# Shaping an Antibody Fv Against a PD-(D/E)XK Nuclease

The target is a PD-(D/E)XK nuclease superfamily protein, or one domain of it: MLTFDGPTHTYRWHGQLVPGVTTILHPLEDWSKVPKDVMRQAQERGTFVHSLTELYDLGQLDVDAVLFDAAYLAYRGYLRAWQSFTSDYDPVWSEIEQMGYSQRFGFAGTWDRAGELLRKAPGRWHVDIKTSEQSYASWGVQTAAYRQIRSESAPTAALDRRATVQLHADGRYTFLPWDEADDWPCFQALLTVHNWSSRR

The starting Fv is: VH: QVQLQESGPGLVEPSGTLSLTCAVSGGSMSRNIFWTWVRQTPGTGLEWIGEILWDISRWYNPSLKSRVTISVDKSKNQFSLKLSSVIAADTAAYYCARAAVRTRRLDYWGQGTLVTVSS VL: DIQMTQSPSSLSASVGDRVSITCRASQNIFGFLNWYQQKPGKAPKLLINAAMLKMSGVPSRVSGSGSGTDFTLTISSLQSEDFATYYCQQSLEYPLTFGQGTKVEIK

Predicted starting complex, target first:
């Protein structure tokens, strides 16, 4: 039975702590040189934008406030970017902000979107949302891990293509498809290292 | 539109068990949405009792943990609250609600039901 | 537990007034704060998510601000339908906790 403690961002399976995807990916991203306040601000921005896009997709967002009220100026571009992506690709989401656990491999995660894109890249997709100014190859590895979790309860999910939608503060987005076959083996290696290290 | 409706006895004797059910309509219970119980009194205000993520995980307020059980019946699209060994201080309006995973916002609430603990 | 302290506990105001309700957390909760409005005999209604994201249908006169430990709900020009009790709620850690409420009454 999977449990999640939102405040500590930790997962438990049958009472045992289990690693999250982003924890396992940590060695691919060197954050040791980033000041703590800068990292905190990026995490807060990411959390805020995930809420913003979630409320938008659910029809629960006061869109006019974000577009026209000066208090939202710092986030306005991210909403415009998501609106542009939505208009261009016309998604039909079957999953929004979902959590799960890989029983087979012993890790947990929370992913952003899965569903059908009807335009530009028609078909079934797993999509993660990012707001950082640079893109990282670790994002492809991340989407592979989430797809693995999804495929264990819904086998057809293994056929989904994987992408990251990068939202920019100026209202642009970048659609980054990930097709590398070694993304999943890369995650498995990182998981092995993580598990070996945590026993020490 | 998701709708929530509490039901259960409005009067419980001291040392008895408070038992409430929340029926969810307008959508099925999702394994990635929290189903939550909150209670309210004029003196203590709003108090989070606990929540359940599908039938996977349960989190309870430490102040109530030994007396509270939250469970789900997937076939009836319902979740329930049991609070054992009740005392007068457990007299409150009880609400069920839905909480988002990332921000724990309580976006849909039931109408509430008053439960009185009285001899 | 994270304690949420609202100020004031109650206030009296007239239609057209600007009112501000503050909420202070006993520790840094970043932007993990929600605001609710509750009218007598009704369930609370979510107004603001993540400190400042307004829910659909919330009037333009209502806004949220703040981060860290200090948060504010502002009603820029009070209307008759705004007379209610307002609650903040932190969503950073369990147990989820609410402020004690601020009752806004007609003067």
């Amino acid at each position: 039975m999977l449990t999640f403690d939102g405040p500590t961002h930790t997962y438990r399976w049958h009472g045992q702590l289990v690693p999250g995807v982003t924890t396992i990916l940590h060695p691919l991203e060197d954050w040791s040189k980033v000041p703590k306040d800068v990292m905190r601000q990026a995490q807060e921005r990411g959390t805020f934008v995930h809420s913003l896009t979630e409320l938008y997709d659910l029809g629960q967002l006061d869109v006019d406030a974000v577009l026209f009220d000066a208090a939202y100026l710092a986030y306005r571009g991210y909403l415009r970017a998501w609106q542009s992506f939505t208009s261009d690709y016309d998604p039909v989401w079957s999953e929004i902000e979902q959590m799960g656990y890989s029983q087979r491999f012993g890790f947990a995660g929370t992913w952003d979107r899965a569903g059908e894109l009807l335009r530009k890249a028609p078909g079934r997709w797993h999509v993660d949302i990012k707001t950082s100014e640079q893109s990282y190859a670790s994002w492809g590895v991340q989407t592979a891990a989430y797809r693995q979790i999804r495929s264990e309860s819904a086998p057809t999910a293994a056929l989904d293509r994987r992408a990251t939608v990068q939202l920019h503060a100026d209202g642009r987005y970048t659609f980054l498809p990930w097709d590398e076959a070694d993304d999943w083996p890369c995650f498995q290696a990182l998981l092995t290292v993580h598990n070996w290290s945590s026993r020490r | 539109q998701v709708q929530l409706q509490e039901s259960g006895p409005g009067l419980v004797e001291p040392s008895g068990t408070l038992s409430l059910t929340c029926a969810v309509s307008g959508g099925s219970m999702s394994r990635n949405i929290f189903w939550t119980w909150v209670r309210q009194t004029p003196g203590t205000g709003l108090e989070w009792i606990g929540e359940i993520l599908w039938d996977i995980s349960r989190w309870y307020n430490p102040s109530l943990k030994s007396r509270v059980t939250i469970s789900v019946d997937k076939s009836k699209n319902q979740f329930s609250l049991k609070l054992s060994s009740v005392i007068a201080a457990d007299t409150a309006a009880y609400y069920c609600a839905r909480a988002a995973v990332r921000t724990r916002r309580l976006d849909y609430w039931g109408q509430g039901t008053l439960v009185t603990v009285s001899s | 537990d994270i304690q949420m302290t609202q100020s004031p506990s109650s206030l009296s105001a007239s239609v057209g007034d600007r009112v501000s309700i503050t909420c202070r957390a006993s520790q840094n909760i970043f932007g993990f704060l929600n605001w609710y409005q509750q009218k007598p005999g009704k369930a609370p209604k979510l107004l603001i998510n993540a400190a400042m994201l307004k829910m659909s249908g919330v009037p333009s006169r209502v806004s949220g601000s703040g981060s860290g430990t200090d948060f504010t709900l502002t009603i820029s020009s009070l209307q008759s339908e705004d007379f209610a009790t307002y609650y903040c709620q932190q969503s950073l850690e369990y147990p989820l906790t609410f402020g004690q409420g601020t009752k806004v009454e007609i003067k």

Numbering runs sequentially along each chain. Binder residues carry the prefix VH or VL, and unprefixed residues belong to the target. All structures and binding effects here are inferred by computation rather than observed.

The site centres on a helical face running from T47 to L55. CDR-L2 lies across it and reaches Q60, D62 and Y72, while CDR-H3 meets the acidic E54, E97 and D112. CDR-H2 and CDR-L3 touch the N-terminal segment. Each mutant is compared with the working design, the best so far.

## 1. VL L53N and VL E93W

Given these substitutions, predicted binding drops sharply. VL L53 nestles among F48, S51, L52, L55 and Y72, and VL E93 rests against P7. The mutant cannot be placed reliably, so its contacts are unknown. Polar asparagine plausibly suits that largely hydrophobic pocket poorly, though the tryptophan may also contribute.

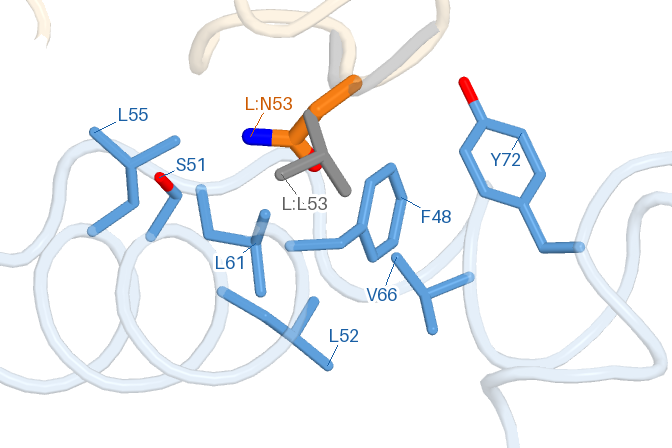
VL L53N, laid onto the earlier design's pose near F48, L52 and L55, with the old side chain gray, the new one orange and target residues blue. In every panel, a dashed line is a polar contact in that particular model; only those that persist from model to model count as bonds in the text.

## 2. VH I33Y and VL E93S

When these are applied, modelled binding strengthens. VH Y33 grazes L58, where isoleucine made no lasting contact. VL S93 only brushes D5 and P7, and VH N32 leaves Q98. Removing a negative charge near D5 may help, but neither substitution is tested alone. Both enter the working design.

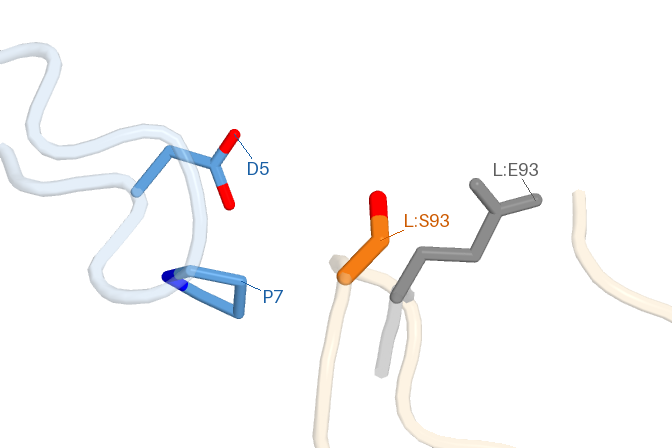
VL E93S beside D5 and P7.

## 3. VH R105V and VL K54H

With this pair introduced, the predicted complex is much weaker. VH R105 forms a salt bridge with E54 and leans on L55, while VL K54 holds D62 through both charge and backbone. No dependable pose emerges for the mutant. Losing positive partners for these acids is a likely cause.

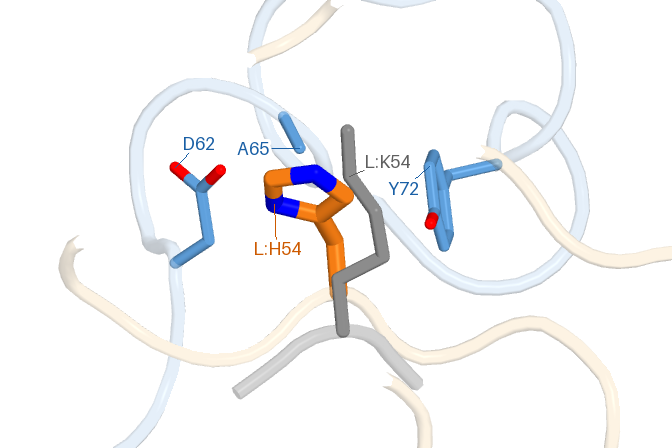
VL K54H with D62, A65 and Y72.

## 4. VH R102I and VL S91N

The expectation is that these weaken binding greatly. VH R102 forms salt bridges with E97 and D112, whereas isoleucine merely lies against T110. VL position 91 stays clear of the target with either residue, so the lost charge pairing is the likelier explanation.

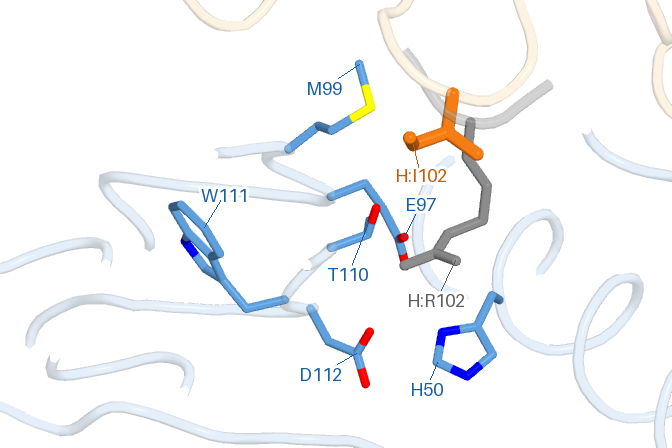
VH R102I among E97, T110 and D112.

## 5. VH R102P and VL A50V

Computed binding, given these substitutions, falls steeply. Proline gives up the arginine's salt bridges and scarcely reaches E97. VL V50 fits against F48 and S51 more fully than alanine, yet the pair still loses. Added hydrophobic contact apparently cannot replace this arginine.

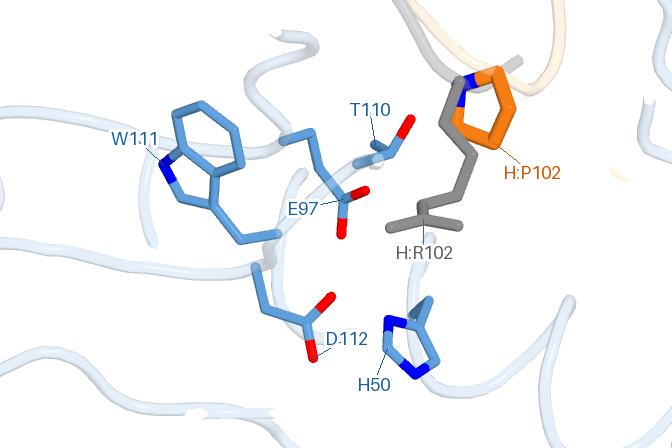
VH R102P near E97 and D112.

## 6. VH R31W and VL S91D

When these are applied, predicted binding persists about unchanged. VH R31 only skims Q98 and S153 at this stage, and neither new side chain engages the target. VH N32 gains a hydrogen bond to Q98 without evident benefit. The working design stays as it is.

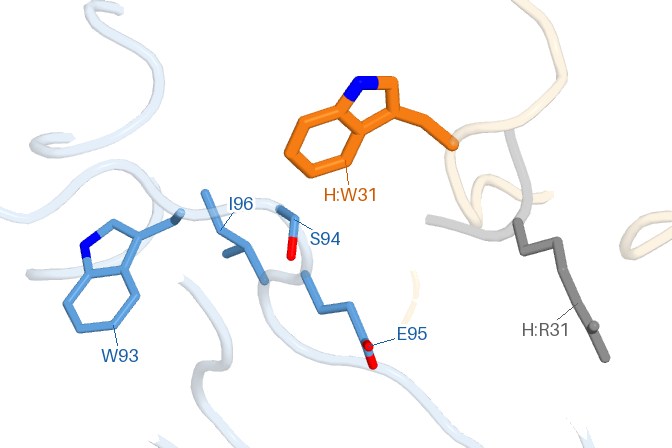
VH R31W near S94, E95 and I96, with the old binder laid onto the new pose.

## 7. VH Y33W and VH R105P

Once these are introduced, the modelled complex is far weaker. Tryptophan meets L58 more fully than tyrosine, but proline abandons both the E54 salt bridge and the contact with L55. Proline may also distort the loop. Together with mutant 3, this suggests that VH R105 matters.

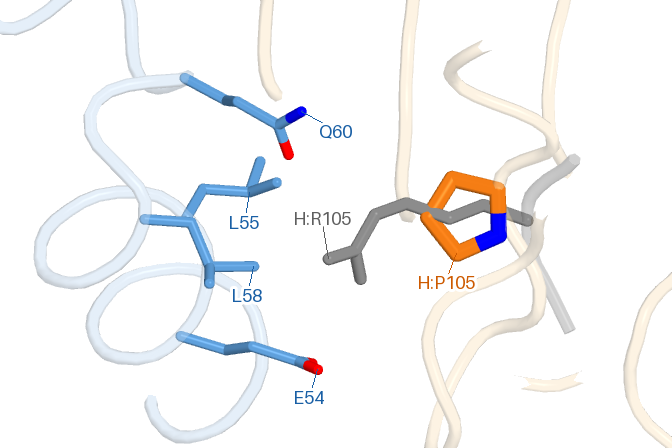
VH R105P with E54, L55, L58 and Q60.

## 8. VH W59N and VL S91G

The prediction is that these strengthen binding. Asparagine retains only a trace of the tryptophan's contact with T3, and VL position 91 remains out of reach. However, VH N32 gains hydrogen bonds to the backbone of S94 and I96. Smaller side chains may let the Fv settle differently. Both are carried forward.

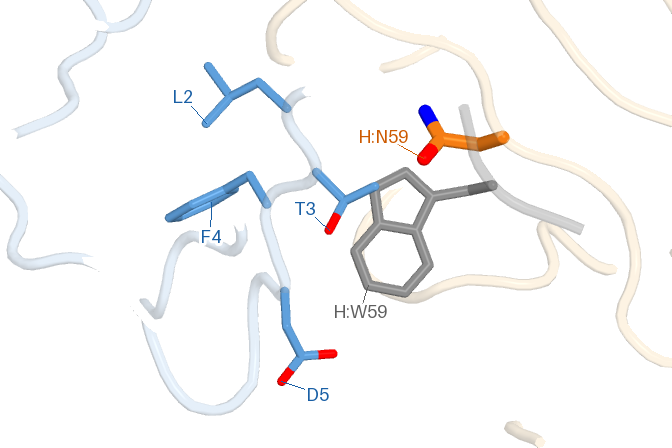
VH W59N beside T3 and F4.

## 9. VL F32E and VL M55L

Given this pair, computed binding rises. Glutamate keeps little of the phenylalanine's contact with T47, and leucine stays against target L55 while releasing Q60. VH R102 exchanges its D112 salt bridge for a hydrogen bond to S51, and VH N32 trades its bond to I96 for a backbone bond with Q98. These shifts do not clearly explain the gain. Both substitutions join the working design.

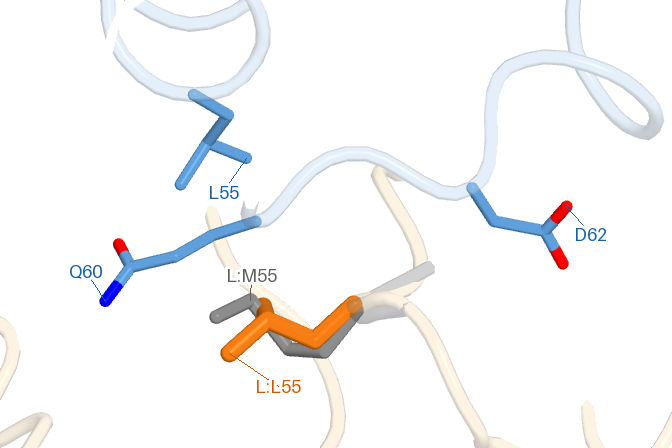
VL M55L with target L55, Q60 and D62.

## 10. VH R31D and VH A100L

When these are applied, binding is expected to weaken. VH R31 now forms a salt bridge with E95, which aspartate loses and may turn into repulsion. Leucine presses on E54, which alanine only grazed, and perhaps crowds VH R105, whose close packing there disappears.

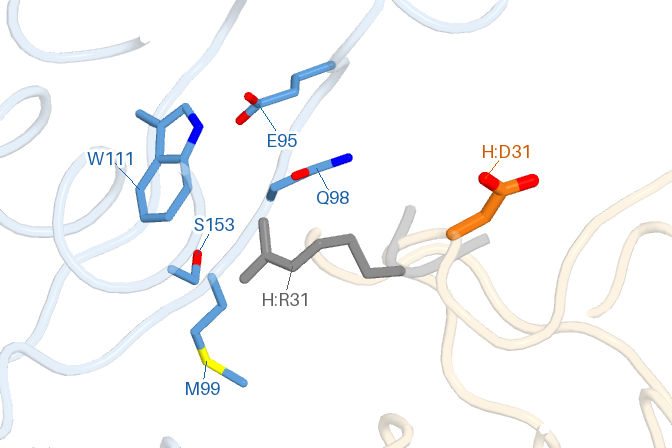
VH R31D near E95, Q98 and S153.

## 11. VL Y94E and VL L96V

With these introduced, the predicted complex is little different. The tyrosine just brushes T3 and F4, and glutamate brushes only F4. VL position 96 makes no lasting contact either way. Both positions seem peripheral, and neither substitution is kept.

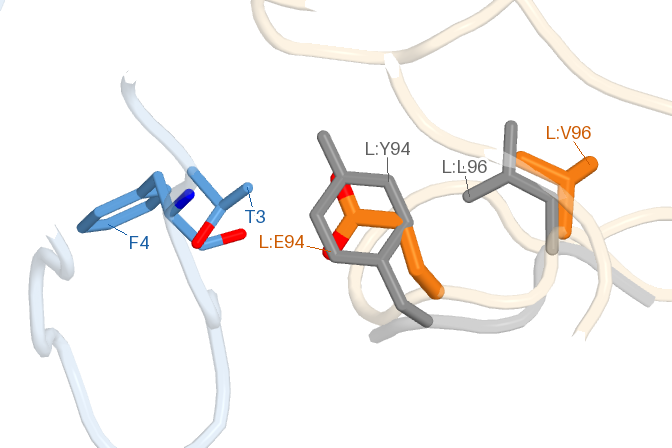
VL Y94E and VL L96V, shown with T3 and F4.

## 12. VL G31I and VL Y94E

The expectation is that these leave binding about the same. Isoleucine adds contacts with E44, T47 and F48 that glycine lacked, while glutamate again skims F4. VH N32 loses part of its hold on Q98, possibly cancelling any gain. The working design stands.

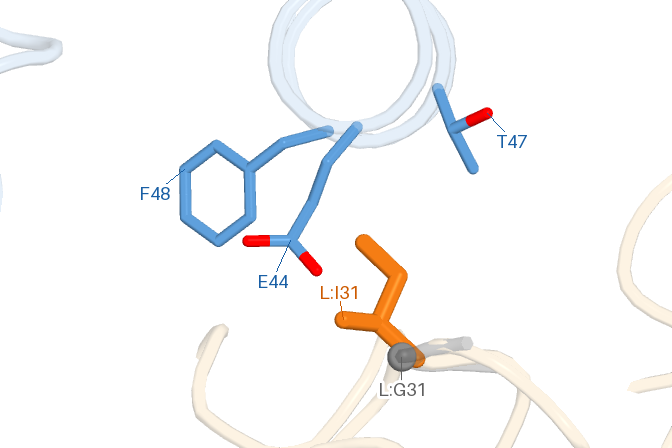
VL G31I against E44, T47 and F48.

## 13. VH R31D and VH D55E

Modelled binding, given these substitutions, drops. The E95 salt bridge again vanishes, and VH N32 loses hydrogen bonds to S94 and Q98. VH E55 gives up only a faint touch on M1. The recurrence points toward VH D31 as a poor neighbour for E95.

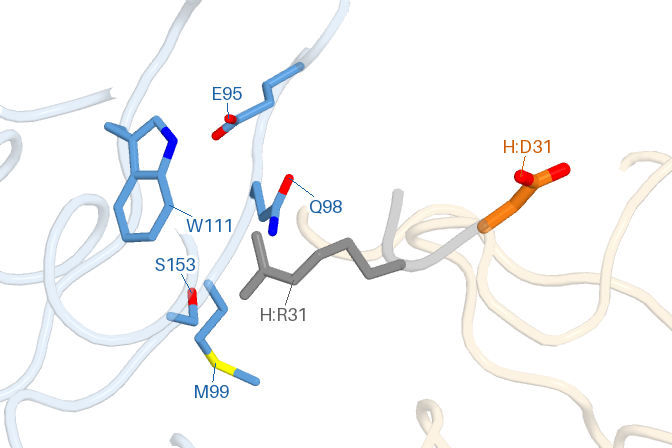
VH R31D with E95 and Q98.

## 14. VH Y33H and VH R102H

When these are applied, predicted binding weakens. VH H33 grazes L58 much as tyrosine does. VH H102 still lies against E97 but lacks the salt bridge and the hydrogen bond to S51, probably because histidine is shorter and mostly uncharged. VH N32 also releases Q98.

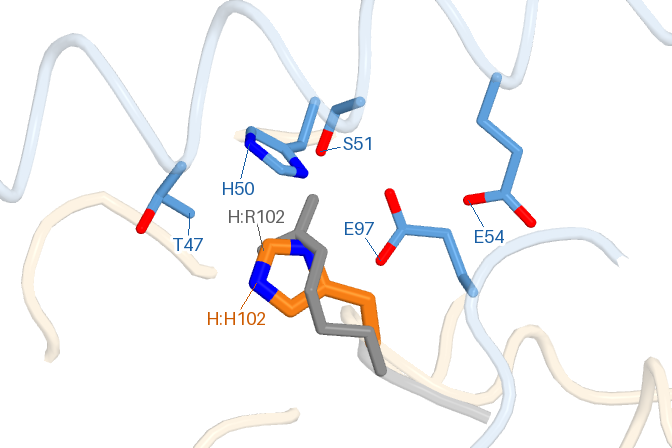
VH R102H near S51 and E97.

## 15. VH I56F and VL L53F

With this pair introduced, the computed complex is much weaker. VH I56 lies against L2 and shares a backbone hydrogen bond with it, and phenylalanine loses both interactions. VL F53 keeps F48 and L52 but leaves S51 and L55 for L61, V66, Y72 and Y75. Either ring may be too bulky, despite the wider contact in VL.

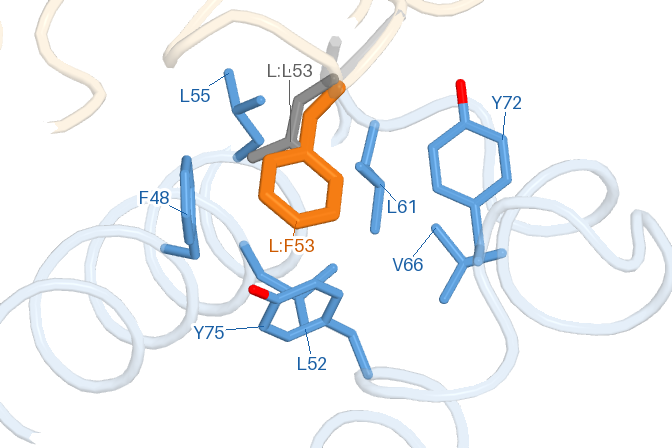
VL L53F among F48, L52, L61, V66, Y72 and Y75.

## 16. VH D55E and VL Y94E

The prediction is that these leave binding essentially level. Either acid at VH position 55 just reaches M1, and VL E94 again skims F4. Neither is kept. The apparent tolerance of VH D55E further implicates VH R31D in mutant 13.

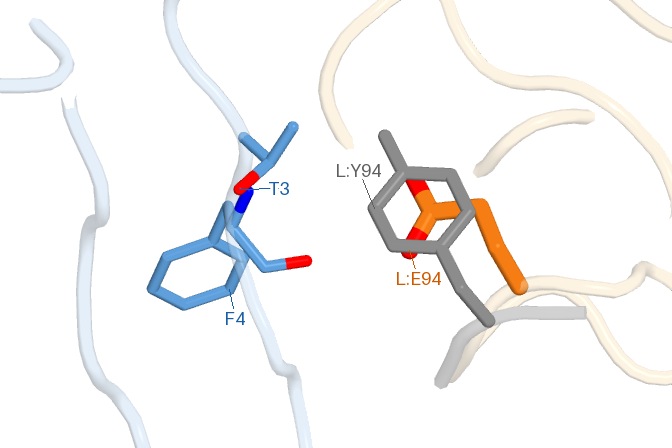
VL Y94E beside T3 and F4.

## What the target wants

The best design is mutant 9, which carries VH I33Y and W59N with VL F32E, M55L, S91G and E93S. It is predicted to bind far better than the start, with a confidently modelled interface.

Its sequence is: VH: QVQLQESGPGLVEPSGTLSLTCAVSGGSMSRNYFWTWVRQTPGTGLEWIGEILWDISRNYNPSLKSRVTISVDKSKNQFSLKLSSVIAADTAAYYCARAAVRTRRLDYWGQGTLVTVSS VL: DIQMTQSPSSLSASVGDRVSITCRASQNIFGELNWYQQKPGKAPKLLINAAMLKLSGVPSRVSGSGSGTDFTLTISSLQSEDFATYYCQQGLSYPLTFGQGTKVEIK

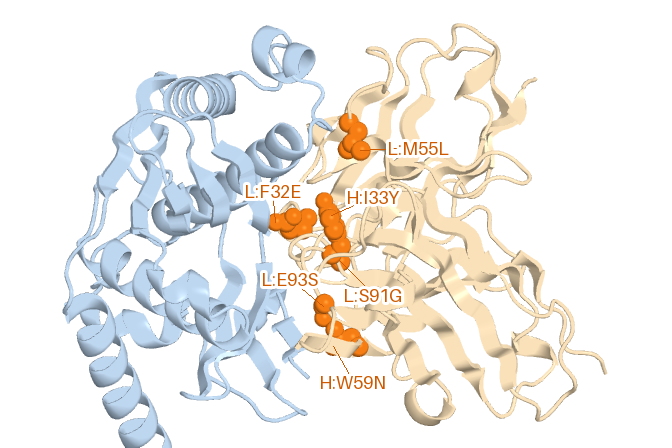
The whole final complex, with the target pale blue, the binder pale orange and side chains that differ from the start as orange spheres.

Because substitutions come in pairs, individual roles remain inferences. The predictions favor long, positive side chains facing the target's acids: VH R102 at E97, VH R105 at E54 and, less firmly, VH R31 at E95. They also favor a medium-sized hydrophobic residue, VL L53, among F48, L52 and L55, supported by VL M52 and VL L55.

Hydrogen bonds complete the modelled interface. VH N32 engages S94 and Q98, while the backbones of VH I56, VL K54 and VL S56 pair with L2, D62 and Q60, respectively. Small residues at VH 59, VL 91 and VL 93 accompany predicted gains, and VL 94 appears tolerant.

The predictions argue against replacing either CDR-H3 arginine, placing an acid at VH 31, putting asparagine or phenylalanine at VL 53, or enlarging VH I56. Extra hydrophobic contact does not appear to compensate for a lost charge partner.